Interviewer: The target is UPF0235 protein KBB85_02635, from the Patescibacteria group, possibly just one domain of it: MYHLSVVVVPNASKTEIVGWQEGALKIRLAAPPVDGKANEELCHFLAKTLGIAPSLVEIEKGMAGKKKRVSLPMSEEDVKNGLGV
The starting design is an antibody Fv, numbered sequentially along each chain: VH: DVQLQESGPSLVKPSQTLSLTCSVTGDSITSKFWSWIRKFPGNRLEYMGFVTYDGITDYNPSLKSRISITRDTSKNQYYLDLNSVTTEDTATYYCANGGLEYWGQGTLVTVSA VL: DIVLTQSPATLSVTPGNSVSLSCRASQSVSDFLHWYQQKSHESPRLLIKYADERASGIPSRFSGSGSGTDFTLSINSVETEDFGMYFCQQDISKHYTFGGGTKLEIK

A model of the two together, with the target as the first chain:
């Protein structure tokens, strides 16, 4: 399993990768800043972009609301290639 | 492009282990994840499970006690073992990538005394 | 498990006519619903991914629609090479499931 650090920016007009920020991948989310909805949008976006089931995208809790740690059944190289980063 | 090819016996006796090989070309099995699917007579498709790039497996609960998916990274192959087969396991078996975009040609396995 | 129910089981059509195939999910799969074609003695071929996105190399006469629980595959002006089995498949869960299929046959 690979662990990806993500910084989310909710309330965006579309979901998209912005780029790296301080070792974390910054992603705008087309979802309100409520954890359940933001997390669902993040999981669906990563799942479609990487070609995996959303249930395989696991978001670790316990960080500040914008910072997420995501566990993925793919290598770091495959994730970066799949995300274009 | 990724190509997958199943191989193994076409006939297995009841109570034995069904063992199949998937040979992968065009990608490394230490990349992404890899699946087995089967199609029964009557056109019912069943997802069997997968193995990840780092060797973690997940199996269809209906097969959990009987199924094993393993790999040999040096040969770029992954394997299906299905234990204690019955005639109900007669099916065409497919290997595929994790996203089910690329499928092998399929191999018919008949379970018969 | 998420059950996918396809209808009709068999659809007879004259080449040149258009058809629609139905897939209904027992619970929402969002747009994580895919369509496959399987001709005799061939492996499944991905046609439509994520409900409405044609896979690479798929002719434009194939289109998909739907979200949640109700999905449709449409084939405009059916050609003779289109006859065969069609399956829907969901991957919103890692326990992937398939519909029972629709057989498209010549009338």
């Amino acid at each position: 399993m690979y662990h990806l650090s993500v910084v989310v920016v909710p309330n965006a007009s579309k979901t998209e990768i912005v780029g790296w920020q301080e070792g974390a991948l910054k992603i705008r989310l087309a979802a309100p800043p409520v954890d359940g909805k933001a997390n669902e949008e993040l999981c669906h976006f990563l799942a479609k972009t990487l070609g995996i089931a959303p249930s395989l995208v696991e978001i670790e809790k316990g960080m500040a609301g914008k910072k997420k740690r995501v566990s993925l059944p793919m290598s770091e190289e495959d994730v970066k290639n799949g995300l274009g980063v | 492009d990724v190509q997958l090819q199943e191989s193994g016996p076409s006939l297995v006796k009841p109570s034995q282990t069904l063992s199949l090989t998937c040979s992968v070309t065009g990608d490394s099995i230490t990349s992404k994840f890899w699946s087995w699917i089967r199609k029964f007579p009557g056109n019912r498709l069943e997802y069997m499970g997968f193995v990840t790039y780092d060797g973690i497996t997940d199996y269809n609960p209906s097969l959990k006690s009987r199924i094993s998916i393993t790999r040999d990274t040096s040969k770029n192959q992954y394997y299906l073992d299905l234990n204690s087969v019955t005639t109900e396991d007669t099916a065409t078996y497919y290997c595929a990538n994790g996203g089910l975009e690329y499928w092998g040609q399929g191999t018919l396995v008949t379970v018969s005394a | 498990d998420i059950v996918l129910t396809q209808s009709p089981a068999t659809l007879s059509v004259t080449p040149g006519n258009s058809v629609s195939l139905s897939c209904r999910a027992s619970q929402s799969v969002s747009d994580f619903l895919h369509w496959y074609q399987q001709k005799s003695h061939e492996s499944p071929r991905l046609l439509i991914k994520y409900a409405d996105e044609r896979a690479s190399g798929i002719p434009s006469r194939f289109s998909g629609s739907g979200s949640g629980t109700d999905f449709t595959l449409s084939i405009n002006s059916v050609e003779t090479e289109d006859f065969g089995m069609y399956f829907c498949q969901q991957d919103i869960s890692k326990h992937y499931t398939f519909g029972g299929g629709t057989k498209l046959e010549i009338k």
How does it sit?

Designer: VL faces the target's helical residues. VL Asp31 forms a salt bridge with target Lys48, VL Tyr50 rests against that lysine, and VL Phe32 covers target His44, Ala47, Lys48 and Pro54. CDR-L3 lies along target Ala53 to Leu56. VH Phe33 and Phe50 meet target Leu56, with Phe33 also reaching Ile52. CDR-H1 hydrogen-bonds to target Asp78, while CDR-H2 contacts target Met1 and the Pro73 to Ser75 loop. All structures and outcomes here are computed predictions, untested by experiment.

Interviewer: How does VH S31W change affinity for the target?

Designer: It is predicted to lower it sharply. Ser31 hydrogen-bonds to target Asp78, and tryptophan replaces that small hydroxyl with a bulky ring. The variant has no reliable pose, so the cause is uncertain.

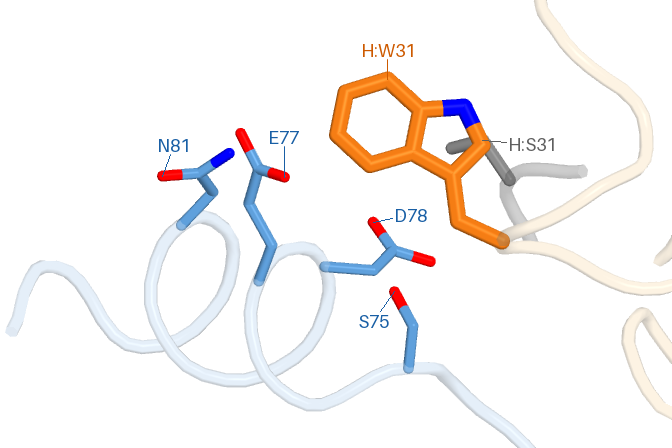
VH S31W near target Ser75, Glu77, Asp78 and Asn81, with the old side chain gray, the new one orange and target residues blue. The close-ups each come from a single predicted structure, whose polar contacts are dashed; the description keeps to bonds found in a majority of the models.

Interviewer: Is the VL I92F/K94G variant predicted to bind more strongly?

Designer: No, far more weakly. In the parent, Ile92 rests on target Pro54, while Lys94 contacts target Leu56 and bonds through its backbone to Ser55. Glycine may give up packing and loosen the loop, but no dependable pose emerges to check that.

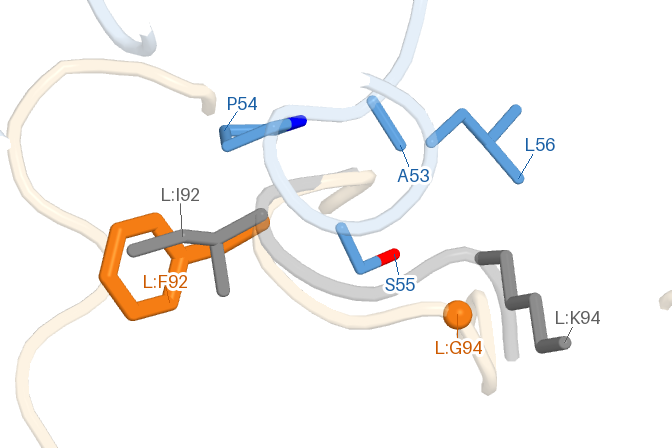
VL I92F/K94G with target Ala53, Pro54, Ser55 and Leu56.

Interviewer: Does VH D54E with VL D31Y/Y50M/I92R strengthen or weaken the complex?

Designer: It weakens the modelled complex greatly, leaving the pose unresolved. The mutations alter both VL partners of target Lys48, the VL contact with Pro54 and a VH hydrogen bond to Met1's backbone. Losing the salt bridge is one plausible cost.

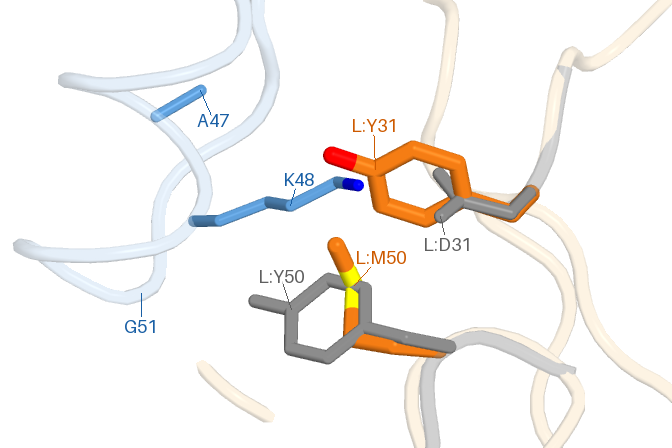
VL Y50M/D31Y laid onto the parent's pose, with target Ala47, Lys48 and Gly51.

Interviewer: Would VH T52I/G99S with VL F32H/Y50F make the binder better?

Designer: No, the prediction is much worse, with no trustworthy pose. The original VH residues only graze target Pro73 and Gly51, whereas both VL rings lie against Lys48. The more polar histidine may replace Phe32's broad contact poorly, though no mutation is isolated.

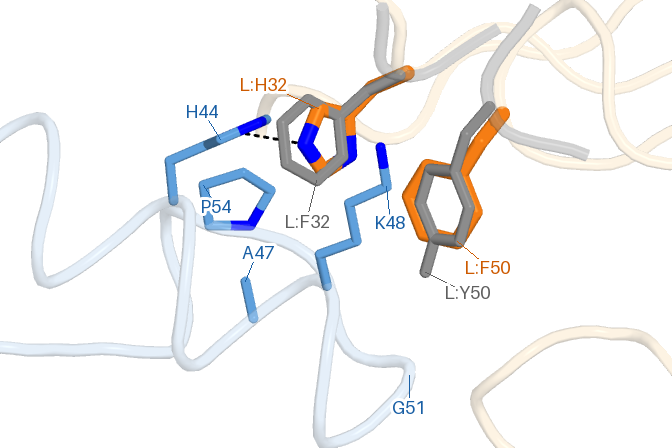
VL F32H/Y50F with target His44, Ala47, Lys48, Gly51 and Pro54.

Interviewer: Should VH Y53N go into the affinity-maturation round?

Designer: It is optional; predicted binding is about the same, so the parent stays. Tyr53 bonds to target Met1's backbone and lies along Pro73 to Ser75, whereas asparagine hydrogen-bonds to target Asp78. VH Phe33 gains contact with target Met74 and VH Ile56 loses Met1. These exchanges seem to cancel.

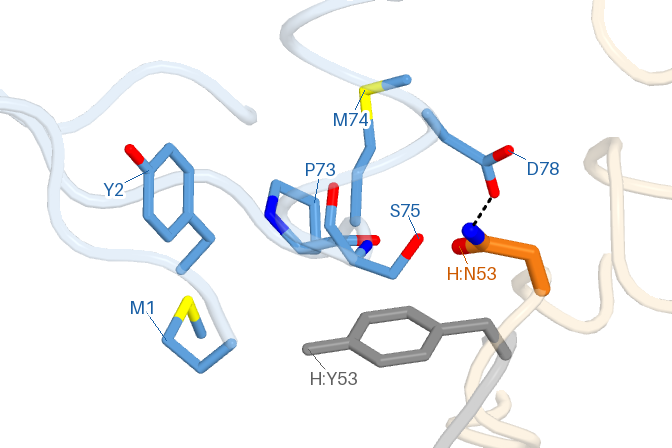
VH Y53N with target Met1, Tyr2, Pro73, Met74, Ser75 and Asp78.

Interviewer: Is VH T52D with VL S30R/K94I a better binder than the parent?

Designer: No, it is expected to be far poorer. VH Thr52 and VL Ser30 only skim target Pro73 and His44, and VL Lys94 holds Ser55 and Leu56. New charges or a branched side chain might fit badly there, but the variant's placement is too uncertain to tell.

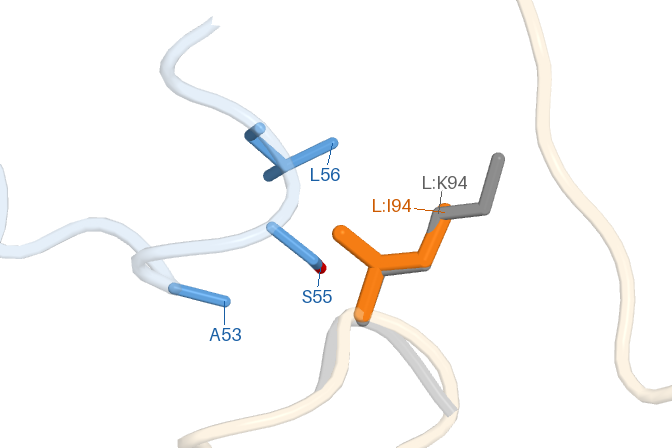
VL K94I laid onto the parent's pose, with target Ala53, Ser55 and Leu56.

Interviewer: How does VH I29K/S31W with VL D91S change affinity?

Designer: It raises predicted affinity, and this becomes the parent. VH Lys29 newly brushes target Asn81, and VL Ser91 stays lightly against Ala53 and Pro54. VH Trp31 gives up serine's bond to target Asp78 without finding a steady partner, and VH Tyr53 loses Met1, Pro73 and Met74. The contacts do not explain the gain, but S31W evidently depends on its accompanying mutations.

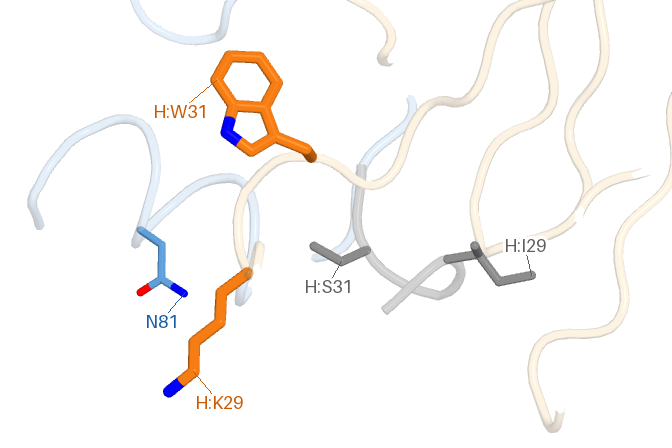
VH S31W/I29K near target Asn81, with the old binder laid onto the new pose.

Interviewer: Is VH F33W with VL S30H/D31Q/I92D predicted to bind more strongly?

Designer: No, much more weakly. VH Trp33 reaches target Leu56 as well as Ile52, and VL His30 settles against His44. However, neutral VL Gln31 loses the salt bridge to target Lys48, which VL Glu53 takes up, and VL Asp92 puts a charge near Pro54. Those changes may outweigh the added packing.

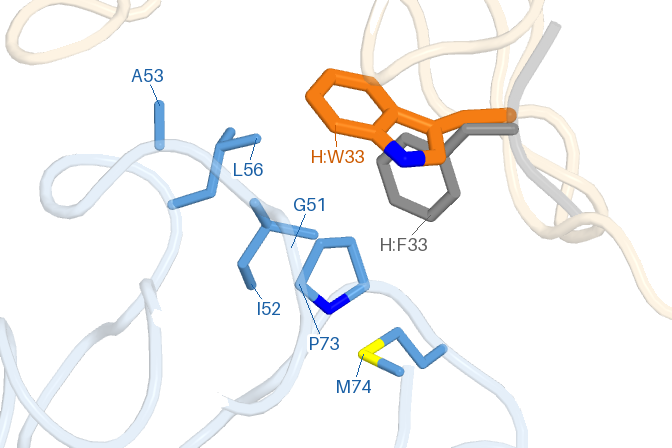
VH F33W with target Gly51, Ile52, Ala53, Leu56, Pro73 and Met74.

Interviewer: Does VL Y50F strengthen or weaken the complex?

Designer: It weakens it in the prediction. Both rings lie against target Lys48, so the contacts offer no explanation. The hydroxyl is the only difference and apparently matters.

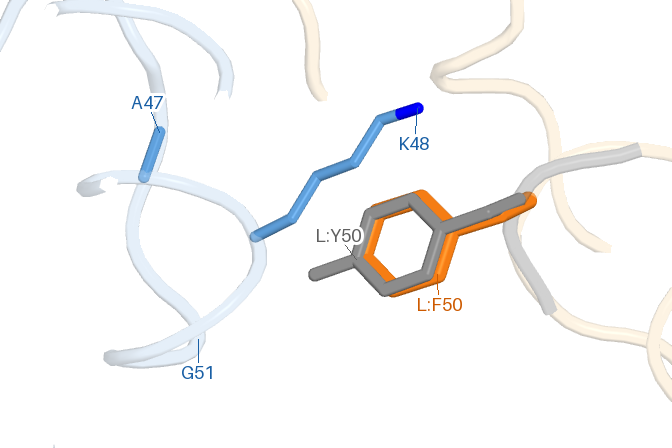
VL Y50F with target Ala47, Lys48 and Gly51.

Interviewer: Would VH F33L make the binder better?

Designer: The prediction says yes, and it is carried forward. Leucine keeps phenylalanine's contact with target Ile52 and adds none. The smaller, flexible side chain may simply fit that nonpolar spot more comfortably.

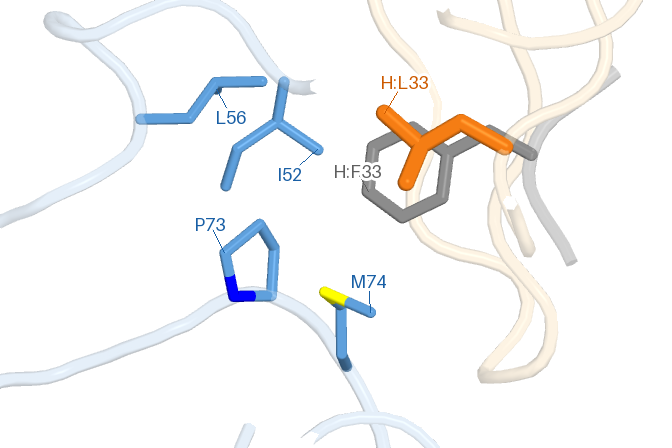
VH F33L with target Ile52, Leu56, Pro73 and Met74.

Interviewer: Should VH Y53N with VL K94E go into the maturation round?

Designer: Yes, the pair boosts predicted binding and joins the parent. VL Glu94 keeps lysine's backbone bond to target Ser55 and its contact with Leu56, and adds another hydrogen bond to Ser55. VH Asn53 only grazes target Asp78, where tyrosine grazes Ser75 too. Y53N alone is neutral in the starting design, which points toward the glutamate without proving it.

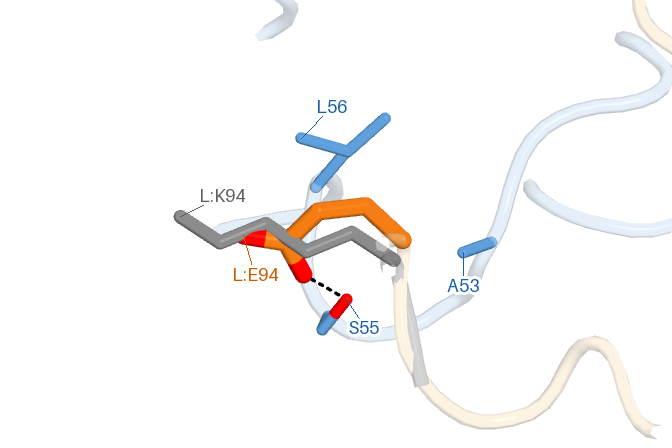
VL K94E with target Ala53, Ser55 and Leu56.

Interviewer: Is VH T52K/N53I/I56T a better binder than the parent?

Designer: No, it is predicted to be much poorer. Lys52 still skims target Pro73, but Thr56 loses isoleucine's packing there and Ile53 leaves target Asp78. VH Lys32, Leu33 and Phe50 also lose target Met74, Ile52 and Leu56 respectively, suggesting that nonpolar contact loosens across VH.

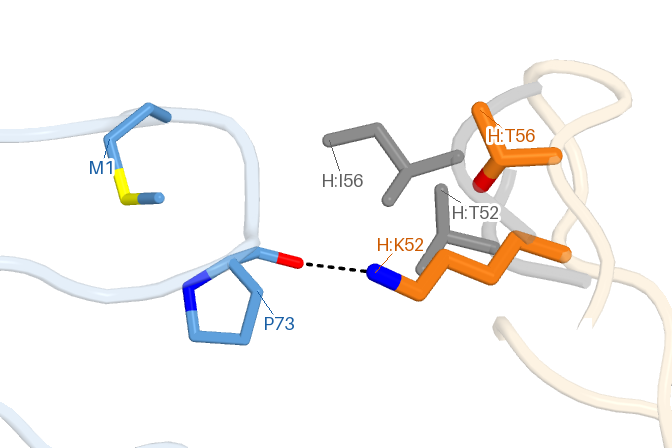
VH I56T/T52K with target Met1 and Pro73.

Interviewer: How does VL S91R change affinity?

Designer: Predicted affinity falls steeply. Serine and arginine both make only slight contact with target Ala53 and Pro54, so the contacts give no reason. A long, charged side chain may crowd the binder's own loops.

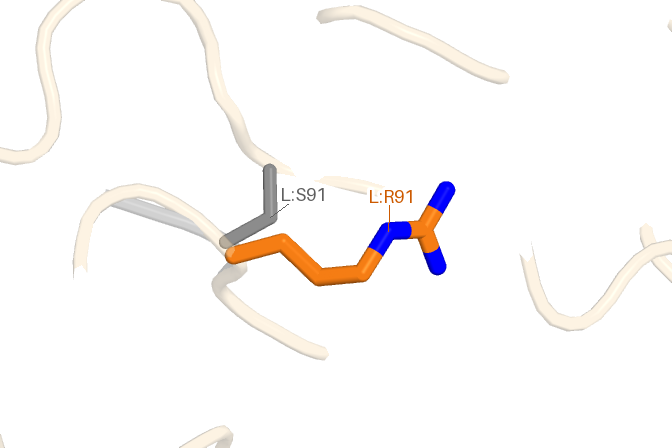
VL S91R, with no target residue close enough to be drawn.

Interviewer: Is VH T30I/K32G/T52S with VL I92Y predicted to bind more strongly?

Designer: Yes, and it becomes the parent. VH Gly32 gives up lysine's salt bridge to target Asp78 and its packing there and on Met74, while VH Asp54 loses a bond to Ser75's backbone. In exchange, VH Trp31 now lies against target Asp78, Asn81 and Gly82, perhaps because glycine makes room. VL Tyr92 keeps the contact with target Pro54, a natural partner for an aromatic ring. VH Ile30 makes no steady contact, and VH Ser52 still skims target Pro73. No one mutation can take the credit.

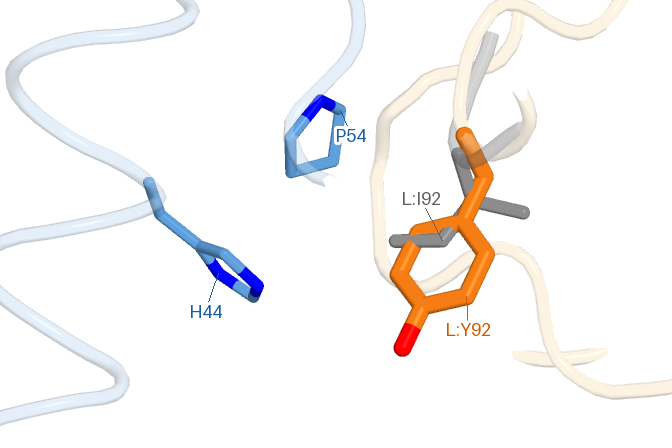
VL I92Y with target His44 and Pro54.

Interviewer: Does VH S28T with VL S93D strengthen or weaken the complex?

Designer: Neither, as modelled, so the parent stays. VH position 28 has no steady target contact either way, and VL position 93 remains at the fringe of target Ala53 and Ser55.

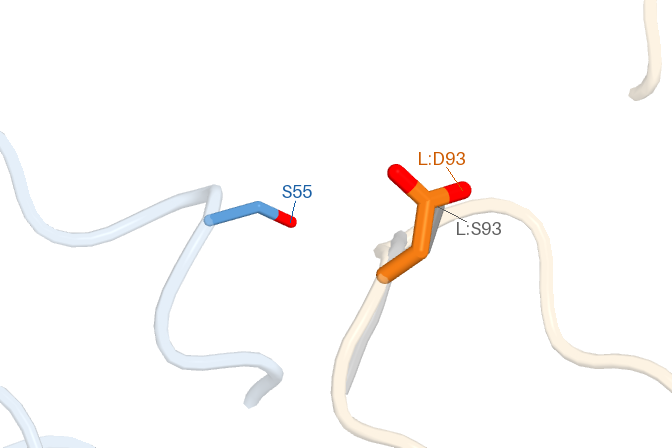
VL S93D with target Ser55.

Interviewer: Would VH G32A/S52D with VL D31E/S93N make the binder better?

Designer: No, it looks far worse in the prediction. VH Ala32 presses against target Asp78, and VH Trp31 loses all three helix contacts. VH Asp52 and Asp54 both sit near Asp78, probably repelling it, although Asp54 gains a bond to target Ser75. VL Glu31 loses the bridge to target Lys48 as VL Glu53 gains one, and VL Asn93 stays peripheral. Any of these losses could contribute.

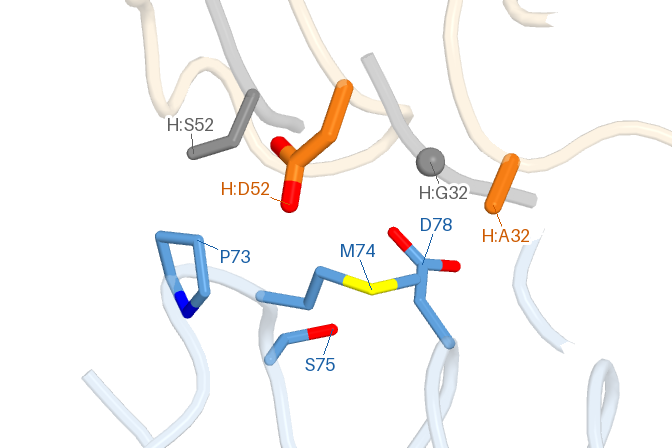
VH S52D/G32A with target Pro73, Met74, Ser75 and Asp78.

Interviewer: Should VL F32T/Y50W/E94S go into the maturation round?

Designer: No, it severely undermines predicted binding. Thr32 keeps only target Pro54 of phenylalanine's four partners, though Trp50 spreads over His44, Ala47 and Lys48. Ser94 lacks the extra bond to target Ser55, and VL Tyr92 loses Pro54. VL Asp31 shifts to target His44, leaving Lys48 to VL Glu53. The rearrangement apparently cannot replace what is lost.

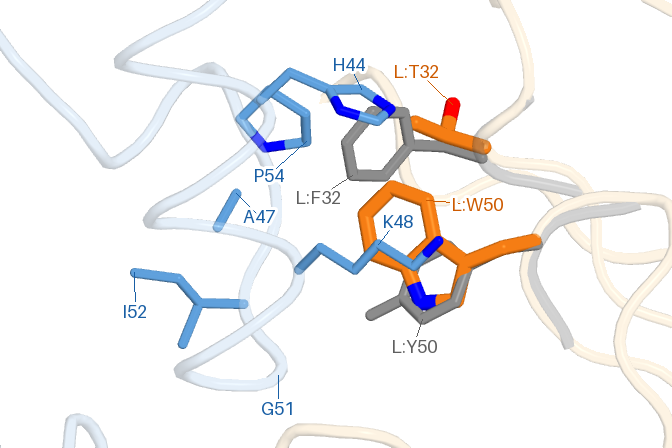
VL F32T/Y50W with target His44, Ala47, Lys48, Gly51, Ile52 and Pro54.

Interviewer: Which design is best overall?

Designer: The one carrying VH I29K/T30I/S31W/K32G/F33L/T52S/Y53N and VL D91S/I92Y/K94E. It is predicted to bind far better than the start, with a confidently modelled interface: VH: DVQLQESGPSLVKPSQTLSLTCSVTGDSKIWGLWSWIRKFPGNRLEYMGFVSNDGITDYNPSLKSRISITRDTSKNQYYLDLNSVTTEDTATYYCANGGLEYWGQGTLVTVSA VL: DIVLTQSPATLSVTPGNSVSLSCRASQSVSDFLHWYQQKSHESPRLLIKYADERASGIPSRFSGSGSGTDFTLSINSVETEDFGMYFCQQSYSEHYTFGGGTKLEIK

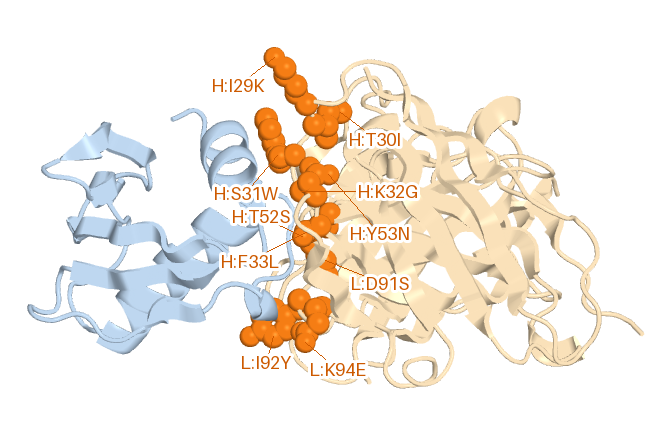
The whole final complex, with the target pale blue, the binder pale orange and side chains that differ from the start as orange spheres.

Interviewer: What does this target want from a binder?

Designer: Around target Lys48 and Pro54, the predictions favor aspartate at VL 31 for the salt bridge, with aromatic cover from VL Phe32, Tyr50 and Tyr92. At target Ser55 and Leu56, they favor VL Glu94, which both hydrogen-bonds and packs.

On VH, they favor nonpolar Leu33, Phe50 and Ile56 against target Ile52, Leu56, and Met1 with Pro73, respectively. Polar VH Asn53 and Asp54 bond to target Asp78 and Met1's backbone in the final model. VH Trp31 covers the Asp78 helix, but only in the right surroundings, which here include VH Gly32.

They disfavor arginine at VL 91 and removing the VL Tyr50 hydroxyl. Less certainly, since these come in combinations, they disfavor replacing VL Asp31 or Phe32, shrinking VH Ile56, and putting a charge at VH 52, especially an acid near target Asp78.